# Designing a minibinder against a Bacteroidota DUF4440 protein

This site on a DUF4440 domain-containing protein from Bacteroidota posed a problem of mixed chemistry. Its strands and loops presented aromatic and aliphatic side chains among polar groups, so a binder had to cover the nonpolar surface without stranding hydrogen-bonding partners. All structures and binding outcomes here were computed predictions, not measurements.

Target sequence: MKKVLKLLLVFLILISTEAHTQTKSKEIMEADKIAIEKSQILAVTRQFTKLMIDRDITGLNKIVDLNFTLTHITGYVQSKEEWFSEIDKESMKYYSYEEVKTAVTIDGDKAIFTGQNLLDARIWGTRNNWRLQQTMNLEKRNGNWIILKSVASVF

Starting 77-residue minibinder: MSFKEQLEELVEAVKDPSFSEKEVYDIYEKLFDSSDYKQQIIVAPAVQHALSKNDDRPTFKKLRKKAKKDIKEAMNA

Predicted structure:
Amino acid sequence: MKKVLKLLLVFLILISTEAHTQTKSKEIMEADKIAIEKSQILAVTRQFTKLMIDRDITGLNKIVDLNFTLTHITGYVQSKEEWFSEIDKESMKYYSYEEVKTAVTIDGDKAIFTGQNLLDARIWGTRNNWRLQQTMNLEKRNGNWIILKSVASVF
Amino acid sequence: MSFKEQLEELVEAVKDPSFSEKEVYDIYEKLFDSSDYKQQIIVAPAVQHALSKNDDRPTFKKLRKKAKKDIKEAMNA
């Protein structure tokens, strides 16, 4: 009786330890997935900024939605085609940026990115170091994050 | 009238050939001077954008210079 009780207690301890380890392993795997997706979103939004500075319209077109729009701090909504035209003719010219803060929120196949930047740009004839927050909506398509729109505000 | 509505009226005045540069300048200055910091850094670029879309208004040199100066001062405030 005493020997059987000790074996039952050891068995109960082992079962509890295994259950606890399984829960931690699932939490680690979920955290790893979220971290990977956040890293992918940060990579594509940084690529967007690099491509617009480089005036690489072909590259931009590969990472944005067919109906992509850019909203300026004025509230003016540009189509993809109008924005690309303004980059091409240099009525909107981007020189460099400094990243101040980023945030990513993920909900399934959808994400919201916010980035606060100091952007050196000449916009419609005036060059300044603009303090701009970009808010981007993204959607995951065939394993890739695609940018649906970008909305600029002042911070 | 809201800031958004006043800004829209200013932009439409820039586009309307019946408005002189002085009339548009006065509308701009009134809105800019009554605006807070975040509004001021919107008003000047909005005018510059409207002027960039209307190549036929070269007489707006004073407004262009004012808007450029105002953006720089607002950004450095």
């Amino acid at each position: 009786m005493k020997k059987v009780l000790k074996l039952l207690l050891v068995f109960l301890i082992l079962i509890s330890t295994e259950a606890h380890t399984q829960t931690k392993s699932k939490e680690i795997m979920e955290a790893d997935k979220i971290a990977i997706e956040k890293s992918q979103i940060l990579a594509v939004t940084r690529q967007f900024t690099k491509l617009m500075i480089d005036r690489d319209i072909t590259g931009l077109n590969k990472i944005v939605d067919l109906n992509f729009t850019l909203t300026h701090i004025t509230g003016y909504v540009q189509s993809k085609e109008e924005w690309f035209s303004e980059i091409d003719k240099e009525s909107m010219k981007y020189y460099s940026y400094e990243e101040v803060k980023t945030a990513v929120t993920i909900d399934g196949d959808k994400a919201i990115f916010t980035g606060q930047n100091l952007l050196d740009a000449r916009i419609w004839g005036t060059r300044n170091n603009w303090r701009l927050q970009q808010t981007m909506n993204l959607e995951k398509r065939n394993g890739n994050w695609i940018i649906l729109k970008s909305v600029a505000s002042v911070f | 009238m809201s800031f958004k509505e006043q800004l829209e009226e200013l932009v439409e005045a820039v586009k309307d050939p019946s408005f002189s540069e002085k009339e548009v300048y006065d509308i701009y200055e009134k809105l800019f001077d009554s605006s807070d910091y975040k509004q001021q850094i919107i008003v000047a670029p909005a005018v510059q954008h409207a002027l960039s879309k209307n190549d036929d208004r070269p007489t707006f040199k004073k407004l262009r210079k004012k808007a450029k100066k105002d953006i720089k001062e607002a950004m450095n405030a």

Binder helix 3 supplied most of the starting interface, from Ile41 against target Val154 to Lys53 against target Glu82. Helix 4 lay beside target Gly125, Thr126 and Trp130. Each trial mutated the best design so far, called the parent sequence. Residues below are the binder's unless marked as the target's.

## 1. Positions 48 and 52

The binder with leucine in place of Gln48 and phenylalanine in place of Ser52 was predicted to be comparable to the parent sequence. On helix 3, Leu48 traded a hydrogen bond to target Thr126 for nonpolar contact. Phe52 lay against target Ser91 and Trp124, whereas serine had only grazed the tryptophan. Their separate effects were unresolved, and neither was kept.

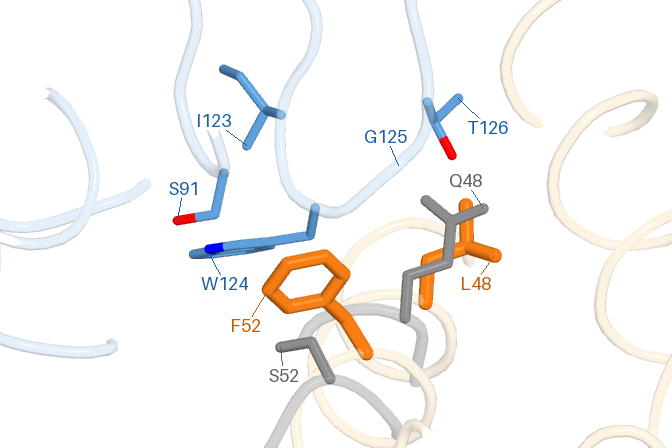
Leucine in place of Gln48 and phenylalanine in place of Ser52 (old side chains gray, new orange), with target Ser91, Trp124 and Thr126 in blue. Each close-up shows one of several predicted models, with close polar atoms joined by dashes; the text follows the consensus of the predictions, so the two can differ.

## 2. Position 75

The variant with leucine in place of Met75 showed a gain in predicted affinity. On helix 4, methionine had touched target Trp130, while leucine reached target Asn128 as well. The branched, less flexible side chain may have fitted this strand more snugly. The mutation was carried forward.

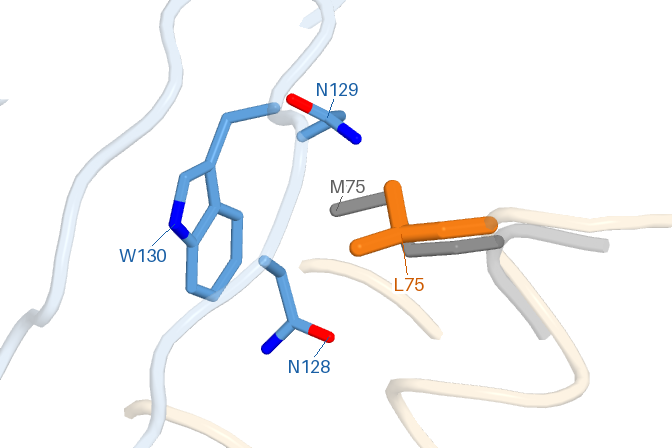
Leucine in place of Met75, with target Asn128 and Trp130.

## 3. Position 48

The binder was modified with tyrosine in place of Gln48, and its predicted affinity fell. The ring rested against target Trp124 and Gly125, but the hydrogen bond to target Thr126 disappeared. The new packing apparently did not compensate for leaving that threonine, and the mutation was dropped.

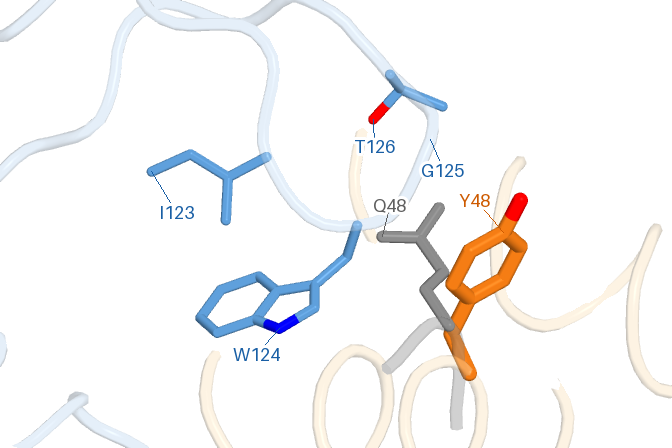
Tyrosine in place of Gln48, with target Trp124, Gly125 and Thr126.

## 4. Position 20

Aspartate in place of Ser20 gave a far worse predicted binder. This loop serine had made no lasting contact with the target, and the variant could not be placed reliably. The contacts did not explain the loss, and serine stayed.

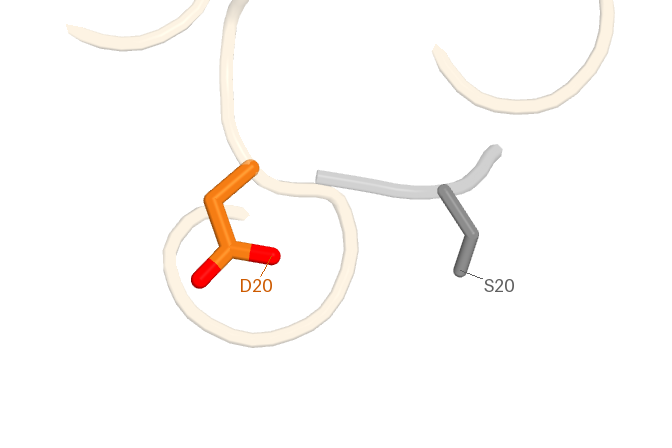
Aspartate in place of Ser20, overlaid on the parent's pose, with no target residue nearby.

## 5. Positions 46 and 53

In the modelled complex, the variant with aspartate in place of Ala46 and arginine in place of Lys53 bound far less favorably than the parent sequence. On helix 3, Ala46 had sat against target Thr74, and Lys53 had formed salt bridges with target Glu82 and Glu86. No dependable binding arrangement emerged. Burying a carboxylate in alanine's small space was a plausible cause, though this trial did not isolate it. Both mutations were discarded.

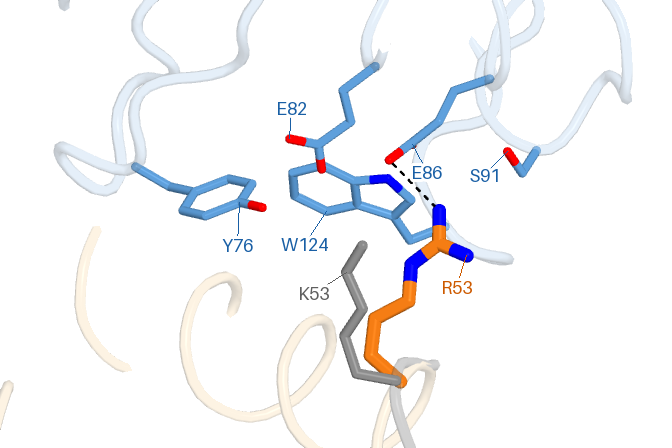
Arginine in place of Lys53, with target Tyr76, Glu82 and Glu86.

## 6. Position 49

The binder with tyrosine in place of His49 was a far weaker predicted hit than the parent sequence. Histidine had nestled against target Tyr76 and Trp124 from helix 3, and the variant's placement was uncertain. The larger ring may not have fitted beside those aromatics, and histidine was retained.

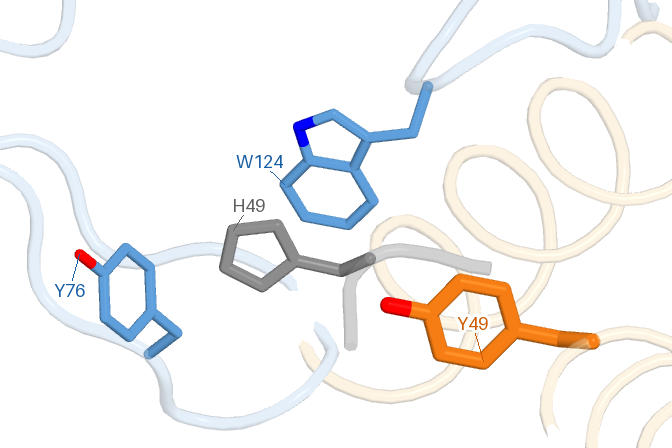
Tyrosine in place of His49, overlaid on the parent's pose, with target Tyr76 and Trp124.

## 7. Positions 33 and 48

The variant with alanine in place of Asp33 and proline in place of Gln48 showed a large loss in computed affinity. Asp33, on helix 2, had no regular target partner, whereas Gln48 had hydrogen-bonded to target Thr126. The variant lacked a trustworthy pose. Proline could not supply that bond and may have distorted helix 3, although the alanine could also have contributed. Neither was kept.

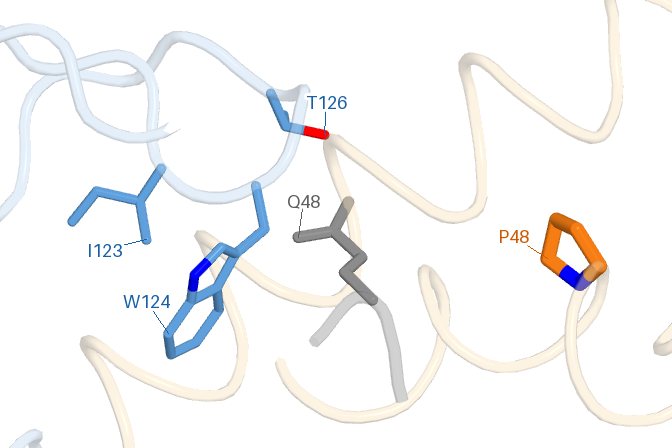
Proline in place of Gln48, overlaid on the parent's pose, with target Trp124 and Thr126.

## 8. Position 42

With leucine in place of Ile42, the binder's predicted affinity fell sharply. Isoleucine on helix 3 had pressed against target Ile73 and Thr74, and the variant could not be positioned with confidence. Since the two side chains are isomers, the result suggested that branching mattered against this loop. Isoleucine stayed.

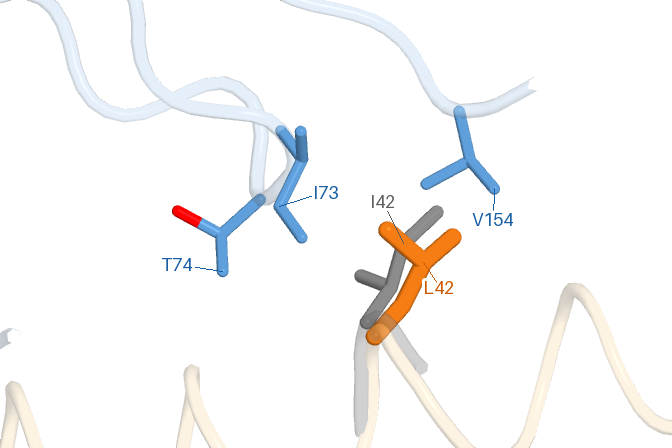
Leucine in place of Ile42, with target Ile73, Thr74 and Val154.

## 9. Position 49

Methionine in place of His49 made a much worse predicted binder and was dropped. No reliable structure showed what replaced histidine's contacts with target Tyr76 and Trp124. Taken with the tyrosine result, this suggested a need for histidine's compact, polar ring, which neither a larger aromatic nor a flexible chain reproduced.

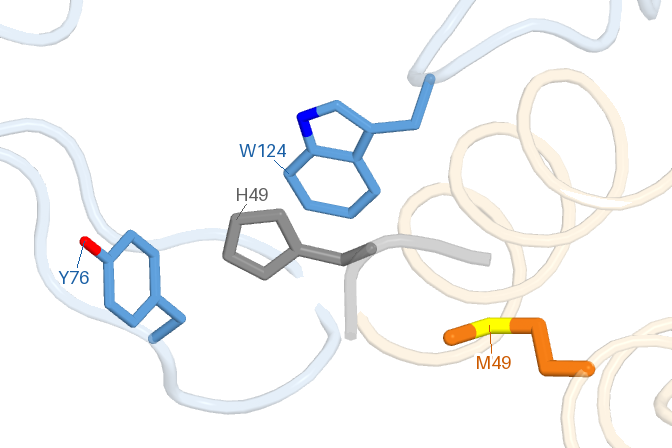
Methionine in place of His49, overlaid on the parent's pose, with target Tyr76 and Trp124.

## 10. Positions 45 and 52

In the modelled complex, the variant with methionine in place of both Pro45 and Ser52 bound far more favorably than the parent sequence. Pro45 had touched target Trp124 and Trp130. Met45 kept both and extended to target Ile73 and Ile123, while Met52 settled against target Trp124, which serine had only brushed. Elsewhere, Tyr37 met target Val154 and Lys53 gained a hydrogen bond to target Tyr76, although Ile42 lost target Thr74.

Met45 probably filled a hydrophobic hollow, and removing proline may have steadied helix 3. Neither mutation was tested alone, however, so the credit belonged to the pair. Both were carried forward.

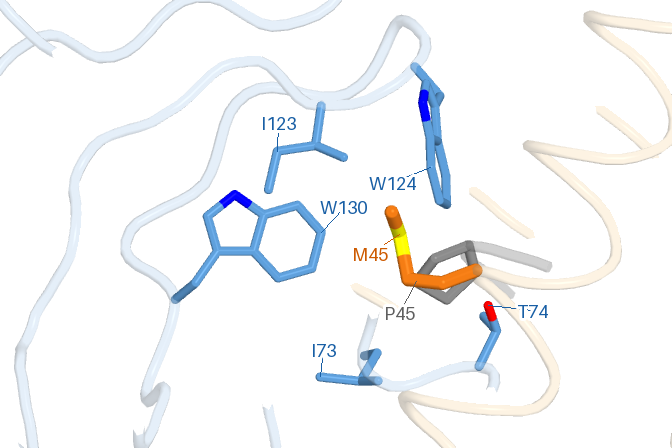
Methionine in place of Pro45, with target Ile73, Ile123, Trp124 and Trp130.

## 11. Positions 7 and 53

The binder with histidine in place of Leu7 and arginine in place of Lys53 was predicted to be about as strong as the parent sequence. On helix 1, His7 made fuller contact with target Thr74. Arg53 preserved the hydrogen bond to target Tyr76 and the salt bridge to target Glu82, and also leaned on that tyrosine. Neither was adopted, but arginine's apparent tolerance pointed toward Asp46 as the problem in trial 5.

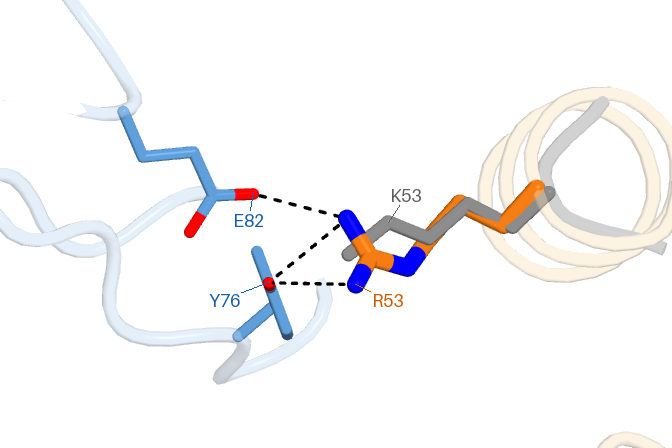
Arginine in place of Lys53, with target Tyr76 and Glu82.

## 12. Position 48

The variant with leucine in place of Gln48 gained predicted affinity. In this parent sequence, glutamine only skimmed target Trp124 and Thr126. Leucine packed against target Thr126, and Lys68 regained both its contact with that residue and its hydrogen bond to the backbone of target Gly125. Unlike in trial 1, leucine displaced no hydrogen bond and had methionines at 45 and 52 as neighbors, which may explain the different result. It was carried forward.

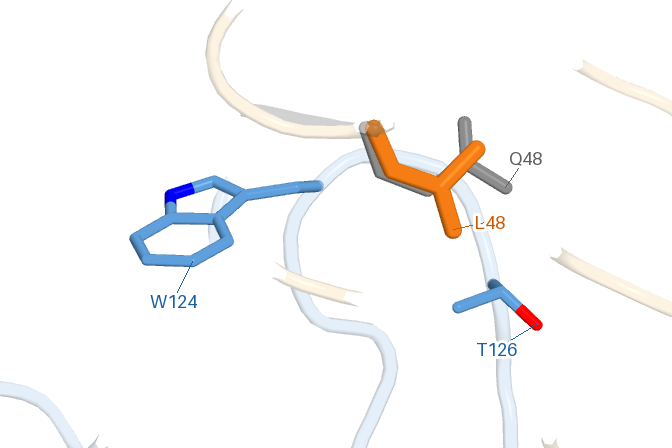
Leucine in place of Gln48, with target Trp124 and Thr126.

## 13. Position 19

The binder was given lysine in place of Phe19, and its predicted affinity held steady. Neither side chain engaged the target from this loop, consistent with the indifference to added charge. The parent sequence stood.

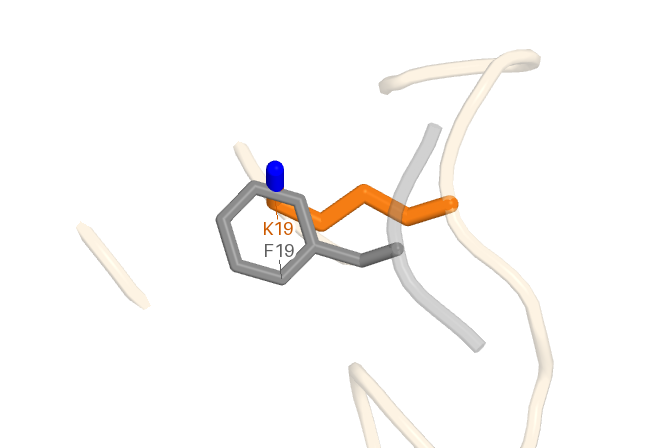
Lysine in place of Phe19, with no target residue nearby.

## 14. Positions 58 and 59

Lysine in place of Pro58 and proline in place of Thr59 left predicted binding essentially unchanged. The pair shifted a proline along a loop that had no persistent target contact before or after. Neither was kept.

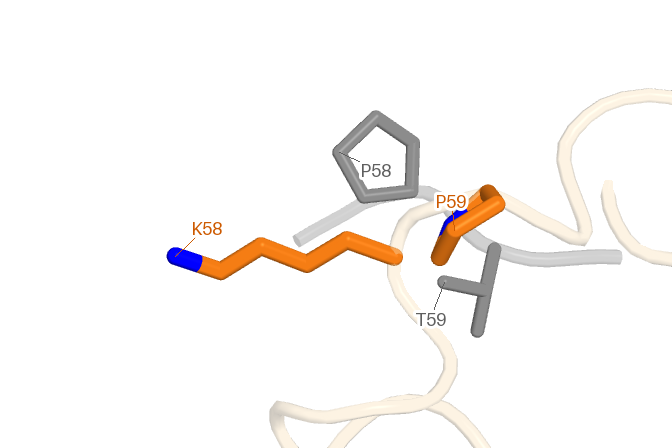
Lysine in place of Pro58 and proline in place of Thr59, with no target residue nearby.

## 15. Position 7

In the modelled complex, the variant with valine in place of Leu7 bound about as favorably as the parent sequence. The shorter side chain gave up a glancing contact with target Thr74. As in trial 11, this helix 1 contact seemed to matter little, and leucine stayed.

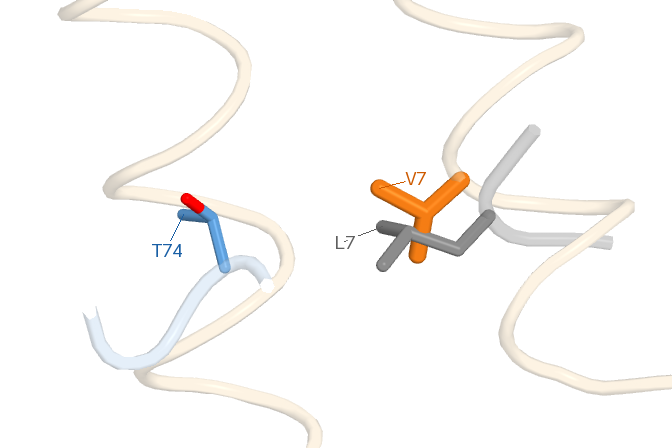
Valine in place of Leu7, with target Thr74.

## 16. Positions 8 and 75

The binder with asparagine in place of Glu8 and lysine in place of Leu75 was a weaker predicted hit than the parent sequence. Position 8, on helix 1, had no stable target contact in either form. Lys75 lost leucine's packing against target Asn128, while Tyr37 parted from target Val154 and Leu48 from target Thr126. This made lysine the likelier cause, without isolating it. Both mutations were dropped.

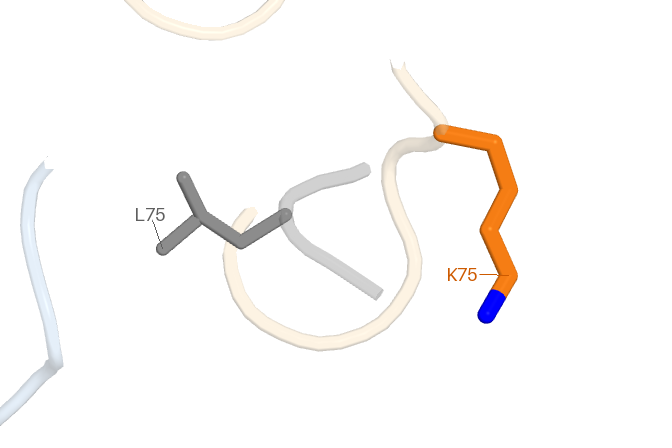
Lysine in place of Leu75, with the parent overlaid on the new pose and no target residue nearby.

## 17. Position 68

The variant with arginine in place of Lys68 showed no appreciable change in predicted affinity. From helix 4, arginine kept the hydrogen bond to the backbone of target Gly125 but lost the packing against target Thr126. Either long donor seemed adequate, and lysine was retained.

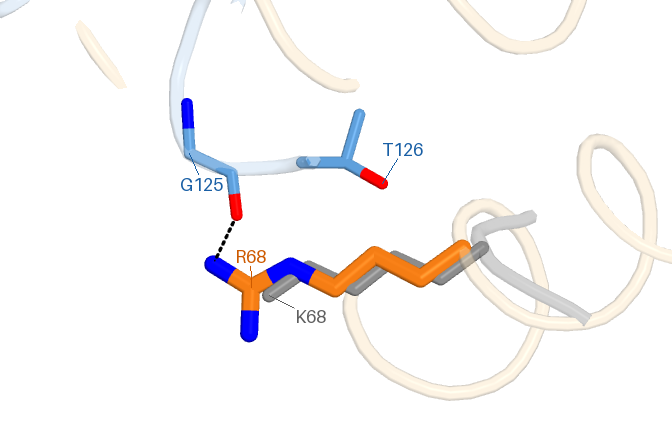
Arginine in place of Lys68, with target Gly125 and Thr126.

## The resulting design and the target's preferences

The best design came from trial 12 and was predicted to bind far better than the start. It carried methionine in place of Pro45 and Ser52, and leucine in place of Gln48 and Met75.

Final sequence: MSFKEQLEELVEAVKDPSFSEKEVYDIYEKLFDSSDYKQQIIVAMAVLHALMKNDDRPTFKKLRKKAKKDIKEALNA

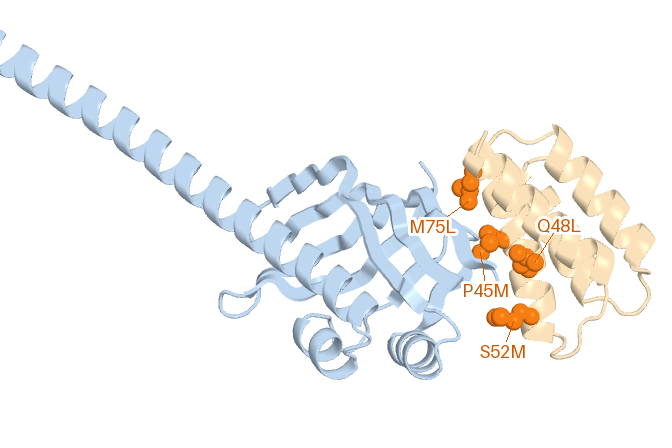
The final complex, with the target pale blue, the binder pale orange and the side chains that differ from the start as orange spheres.

Helix 3 carried most of this confidently predicted interface. The predictions favored nonpolar side chains at its center: Met45 among target Ile73, Ile123, Trp124 and Trp130, together with Met52 on target Trp124 and Leu48 on target Thr126. Around them, they favored keeping β-branched Ile42 against target Ile73, small Ala46 against target Thr74, and compact His49 against target Tyr76 and Trp124. Tyr37, Lys38 and Ile41 covered target Val154 but were never varied.

At the margins, the predictions favored leucine at 75 against target Asn128. They accepted lysine or arginine at 53 and 68, as donors to target Tyr76 and the backbone of target Gly125, respectively. Also untested were Ile71, on target Trp130, and Lys72, hydrogen-bonded to target Asn128 and the backbone of target Arg127.

The predictions disfavored leucine at 42, tyrosine at 48, tyrosine or methionine at 49 and, for no evident reason, aspartate at 20. Paired mutations also argued, less conclusively, for avoiding aspartate at 46, proline at 48 and lysine at 75.